The target, a flavodoxin-like domain-containing protein, poses a mixed chemical problem: a binder must fit both a pocket of polar loops and a helix bearing greasy and positively charged side chains.

Target sequence: MKSLVIFYSLEGDTKFIAETISKELDGNITEIKPVKQIPTGGFRKYLWGGKQVMFKDKPDIEPINEDFSKYDLIILGTPVWASRFAPVFNTFLEKNKIENKKIALFCCHGGGKEGKTFVDFKEKLKGNDFVGEIAFEDPLKKDKEGSLLRAKQWIRAIKESL

Starting minibinder: SRRARFKKRLKELVKLLGIEKKFDEILEELEEELDKDPDFLDVFDKFYDFYMGLKKNGPSSSDSIPFPSNADFDEDSPEVRLYKILMKYLEEN

The two are predicted to dock like this:
């Protein structure tokens, strides 16, 4: 079984989980990189991030030259922004068709849980088999070791169920 | 009065956002919205309370971005109109 983790991370939480999963599966990993990142300092982060979600922005991203036909399992990872997935995924999903795959989803939130993050992914990615979802609360700041173990156990269970 | 409190809160908010030199322009646009929509002040107060709560807790290095309300906004909602006005002046600076 060949796997690919695709993720976006602003400050590293989602990257930590993505890297844990890819290492556990001995699979490939790809980061979605916006051409222009939102501000990370102070309150501008919260205002610009919320704006991108509210306005359904499609920020420019660096090209992703992946051949999705090579993979049986695709794992999508996002932080939760204003109860939804990060807007870079609006751009990614517009530019990249993913069909007839097994898909697992994860997100990182700050205490408000996943919101509509997974529901929105499932709506955008009809034609795929969604095999699991998991949420992590601030994994680098809150119980990093526990989050690592939860991610490993979760993806092992998914792999065994396939 | 509610209008006096609104002006005081707006002054604090634009200072927090680094656009205090644009206070008079922002005030004029937001007062037009208040005149058109009685619900707009409640939306502004919710936004103000949320961002002042974030200031109290300090900056965060989290990937996540919280938001004070449901993200199912249409283009004409007071939340979107408030953000359009503020973003206009943030983008200009």

All structures and effects described here are computed, with predicted interfaces standing in for measurements. Each variant is built on and compared with the template, the best design so far. Mutations are always in the binder.

## Variant 1: L17R and S62N

Leu17, in binder helix 1, packs on target Leu47 and hydrogen-bonds through its backbone to target Arg44. Binder loop residue Ser62 bonds to target Lys45 and Asp138. Are L17R and S62N tolerated without loss of predicted affinity?

Prediction: No, affinity is lost. Asn62 keeps serine's bonds, but Arg17 trades Leu47 for target Phe43 and sits near Arg44. Charge repulsion and lost packing are plausible causes, though neither mutation is tested alone.

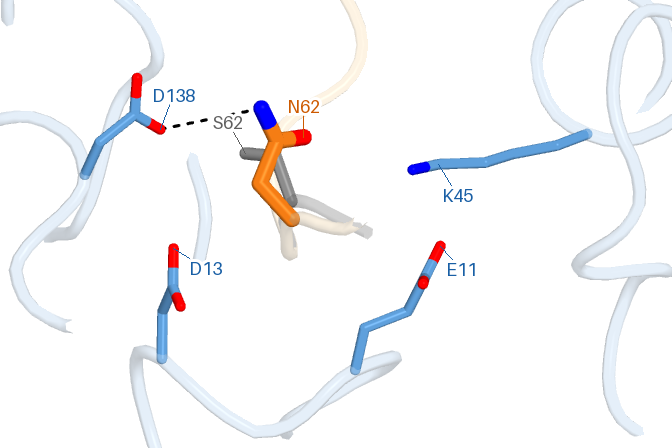
S62N beside target Glu11, Asp13, Lys45 and Asp138, with the old side chain gray, the new one orange and target residues blue. Dashes in these pictures mark polar contacts in a single prediction; the text goes by what most predictions agree on, which may be fewer bonds.

## Variant 2: Y48F

Tyr48, in binder helix 3, makes no steady target contact. Does Y48F push predicted affinity up or down?

Prediction: Neither direction, it seems. Phe48 also stays clear, so the hydroxyl appears dispensable.

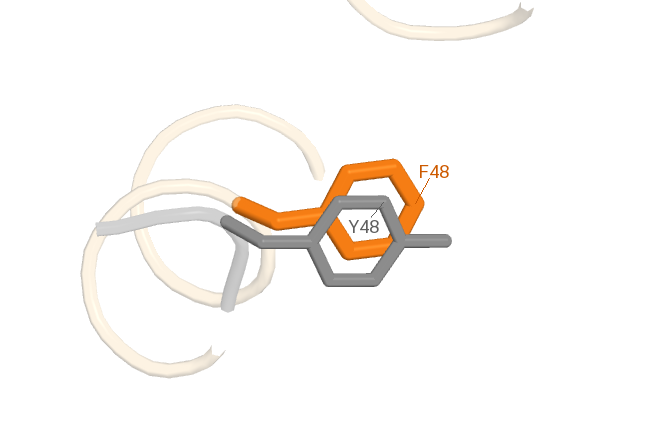
Y48F, with no target residue close enough to draw.

## Variant 3: E91A

Glu91, in binder helix 4, rests against target Trp48. Is E91A a gain or a loss for modelled binding?

Prediction: Seemingly a wash. Alanine gives up the contact, which suggests it contributes little.

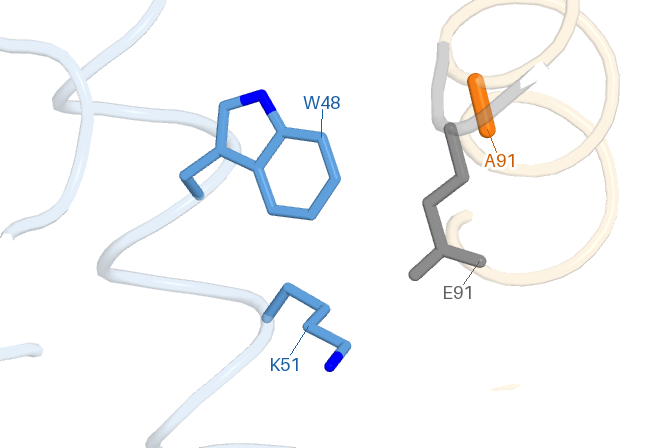
E91A near target Trp48 and Lys51.

## Variant 4: F67M

Binder loop residue Phe67 lies against target Gly50, Met54 and Ala82. Does predicted affinity survive F67M?

Prediction: Yes, essentially unchanged. Met67 loses Gly50 but keeps the others, so a flexible hydrophobic chain apparently substitutes for the ring.

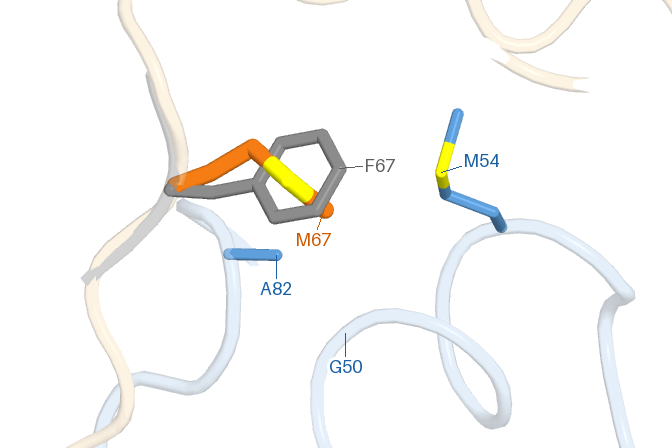
F67M beside target Gly50, Met54 and Ala82.

## Variant 5: P59L and A71G

In the binder's long loop, Pro59 has no steady target contact, while Ala71 touches target Arg84. In your opinion, do P59L and A71G raise or lower predicted affinity?

Prediction: They raise it, and this becomes the template. Gly71 leaves the target, while Leu59 settles against target Gly42, Phe43 and Tyr46. Covering that aromatic patch is the likely benefit, although the glycine may contribute.

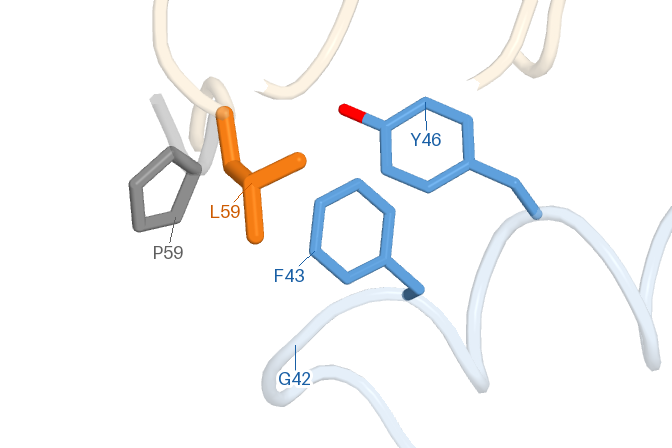
P59L beside target Gly42, Phe43 and Tyr46.

## Variant 6: S61N and D72H

In the same loop, Ser61 grazes target Glu11, Asp13, Lys45 and Lys141, and Asp72 forms a salt bridge with target Arg84. Would you expect a gain or a loss in binding from S61N with D72H?

Prediction: Seemingly neither. Asn61 remains peripheral and His72 abandons the bridge, which may be worth little when water competes for the charges.

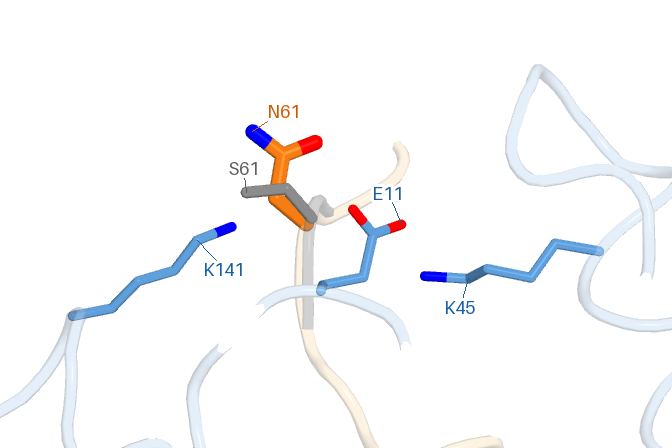
S61N near target Glu11, Lys45 and Lys141.

## Variant 7: K21N

Binder loop residue Lys21 has no lasting target contact. Is K21N tolerated without loss of predicted affinity?

Prediction: Yes, with affinity about the same. Asn21 is also off the interface, presumably explaining the indifference to charge.

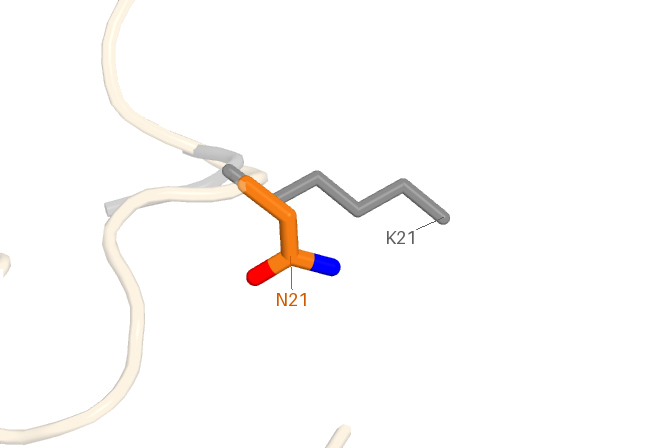
K21N, with no target residue near enough to show.

## Variant 8: S61I

Binder Ser61 only brushes the charged target residues around it, including Glu11. Does S61I move predicted affinity up or down?

Prediction: Apparently neither. Ile61 packs on Glu11, while binder Ser60 loses a backbone bond to target Tyr46. These charged surroundings probably offer a greasy side chain little reward.

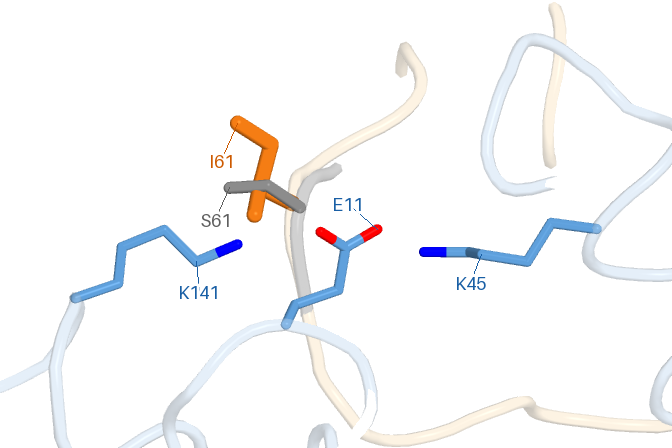
S61I near target Glu11, Lys45 and Lys141.

## Variant 9: S60Y and V80M

Binder Ser60 bonds through its backbone to target Lys45 and Tyr46, and Val80, in helix 4, contacts target Met54 and Phe55. Are S60Y and V80M a gain or a loss for computed binding?

Prediction: Seemingly a wash. Tyr60 instead bonds to target Asp138 and packs on it and Lys141, while Met80 keeps valine's partners. New contacts may simply offset old ones.

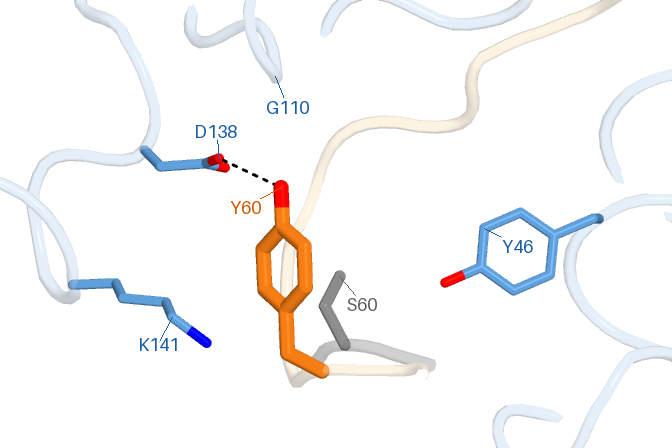
S60Y among target Tyr46, Gly110, Asp138 and Lys141.

## Variant 10: Y83F

Tyr83, in binder helix 4, lies across target Leu47, Lys51 and Met54. Does predicted affinity withstand Y83F?

Prediction: Yes, it holds steady. Phe83 keeps those partners, suggesting that the packing needs no hydroxyl.

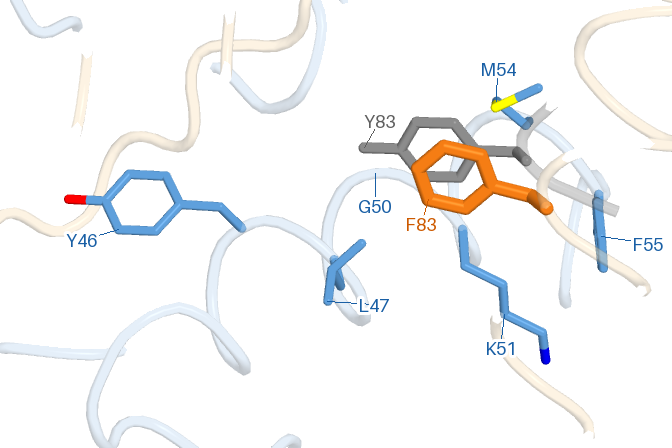
Y83F beside target Leu47, Lys51 and Met54.

## Variant 11: L16V and L59V

Binder Leu16, in helix 1, touches target Phe43, and binder Leu59 covers target Gly42, Phe43 and Tyr46. Do L16V and L59V push predicted affinity up or down?

Prediction: Neither way, it seems. Both valines retain these contacts, so smaller hydrophobic groups appear sufficient.

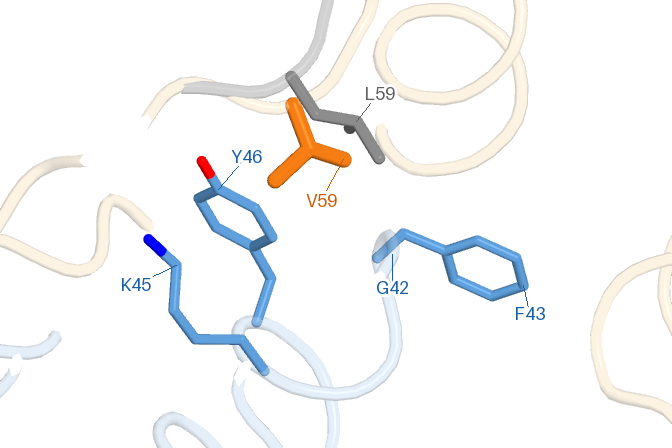
L59V beside target Gly42, Phe43 and Tyr46.

## Variant 12: I19L and L90A

Binder loop residue Ile19 has no steady target contact, while Leu90, in helix 4, presses on target Leu47. In your view, do I19L and L90A help or hurt modelled binding?

Prediction: Seemingly a gain, and both enter the template. Leu19 stays off the interface, Ala90 only skims the target, and binder Leu86 now reaches Leu47. Less bulk may let the helix seat better, but the mutations' effects cannot be separated.

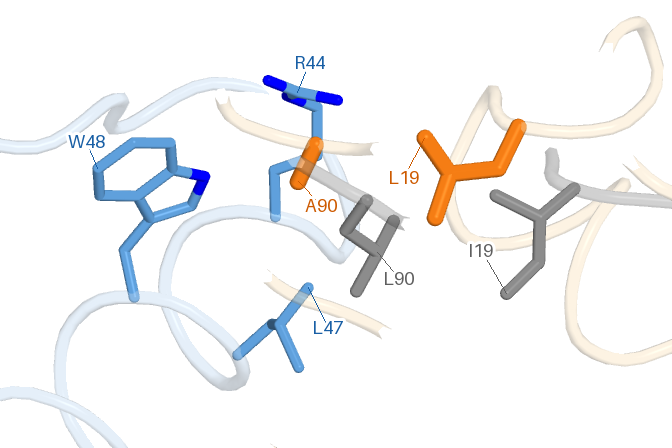
L90A and I19L, with target Arg44, Leu47 and Trp48.

## Variant 13: S69G

Ser69, in the binder's long loop, has no steady target partner. Is S69G tolerated without loss of predicted affinity?

Prediction: Yes, and affinity even improves, making this the template. Gly69 hardly touches target Ser83, but binder Asn70 gains a backbone bond to target Arg84. Some packing disappears, including Leu86's recent contact. Glycine's backbone freedom may let the loop fit more comfortably.

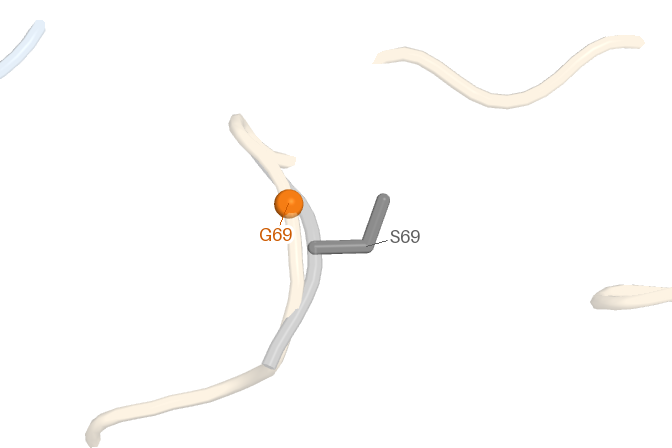
S69G, with no target residue within drawing range.

## Variant 14: L16Q

Binder Leu16 rests on target Phe43. Which way do you think L16Q shifts predicted affinity?

Prediction: Sharply down. Gln16 still touches Phe43, but binder Leu54 no longer does. Since valine is tolerated here in Variant 11, the likely problem is a polar amide in a hydrophobic cluster.

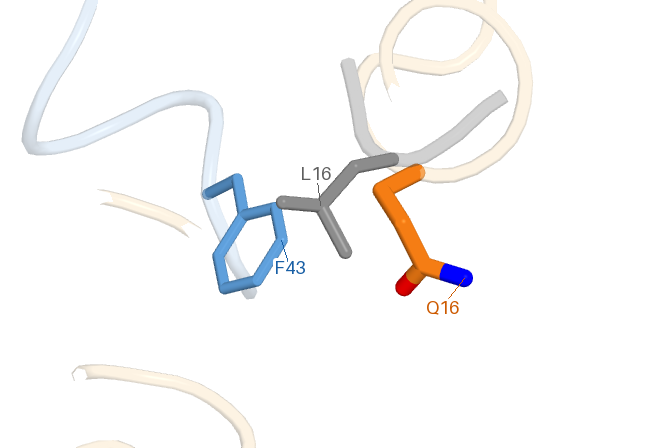
L16Q beside target Phe43.

## Variant 15: F73I

Binder loop residue Phe73 packs against target Met54. Is F73I a gain or a loss for modelled binding?

Prediction: Seemingly a large loss. Ile73 keeps Met54 and adds target Val53, Lys56 and Arg84, while binder Phe67 slips off target Gly50. Extra contacts need not mean a better fit, and the flat ring may support the loop in a way that branched isoleucine cannot.

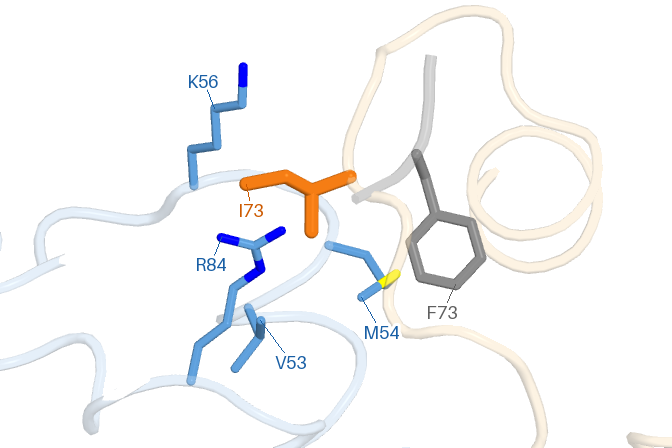
F73I among target Val53, Met54, Lys56 and Arg84.

## Variant 16: E79L and K84Y

In binder helix 4, Glu79 grazes target Met54 and Lys84 lies on target Phe55. Are E79L and K84Y tolerated without loss of predicted affinity?

Prediction: No, affinity falls steeply. Leu79 packs on Met54 and Tyr84 on Phe55, which looks chemically reasonable. The contacts do not explain the loss, and either mutation could be responsible.

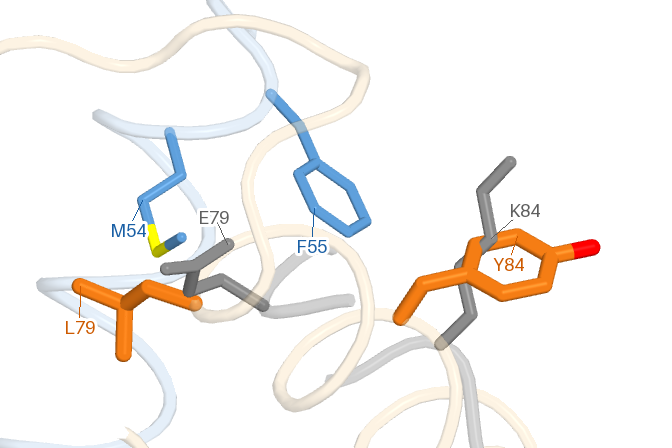
K84Y and E79L beside target Met54 and Phe55.

## What the predictions favor

The best design is Variant 13, carrying I19L, P59L, S69G, A71G and L90A. Its interface is confidently modelled, and it is predicted to bind far better than the start.

Final sequence: SRRARFKKRLKELVKLLGLEKKFDEILEELEEELDKDPDFLDVFDKFYDFYMGLKKNGLSSSDSIPFPGNGDFDEDSPEVRLYKILMKYAEEN

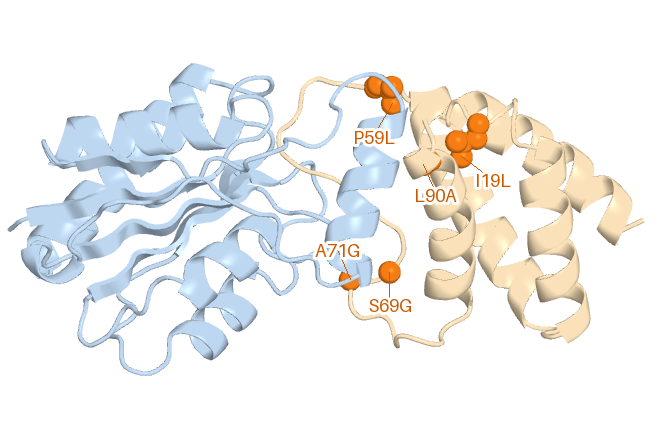
The final complex, with the target pale blue, the binder pale orange and side chains that differ from the start as orange spheres.

In the models, binder Asp63 hydrogen-bonds to the target loop running from Ser9 to Thr14, with Ser62, Ser64 and Ile65 adding bonds nearby. Small polar groups appear suited to this pocket, though positions 63 to 65 are untested.

Along the target helix, the predictions favor aliphatic side chains at binder positions 16 and 59 against Phe43, and leucine at 17 against Leu47. Around target Met54, they favor phenylalanine at binder position 73, and accept either tested aromatic at 83 and phenylalanine or methionine at 67. Glycine suits 69, while the small residues at 71 and 90 are supported only alongside other mutations.

The predictions argue against glutamine at 16, isoleucine at 73, the E79L and K84Y pair, and probably positive charge beside target Arg44. Above all, they favor well-fitted hydrophobic cover on the target helix, joined to a loop that can settle into the polar pocket.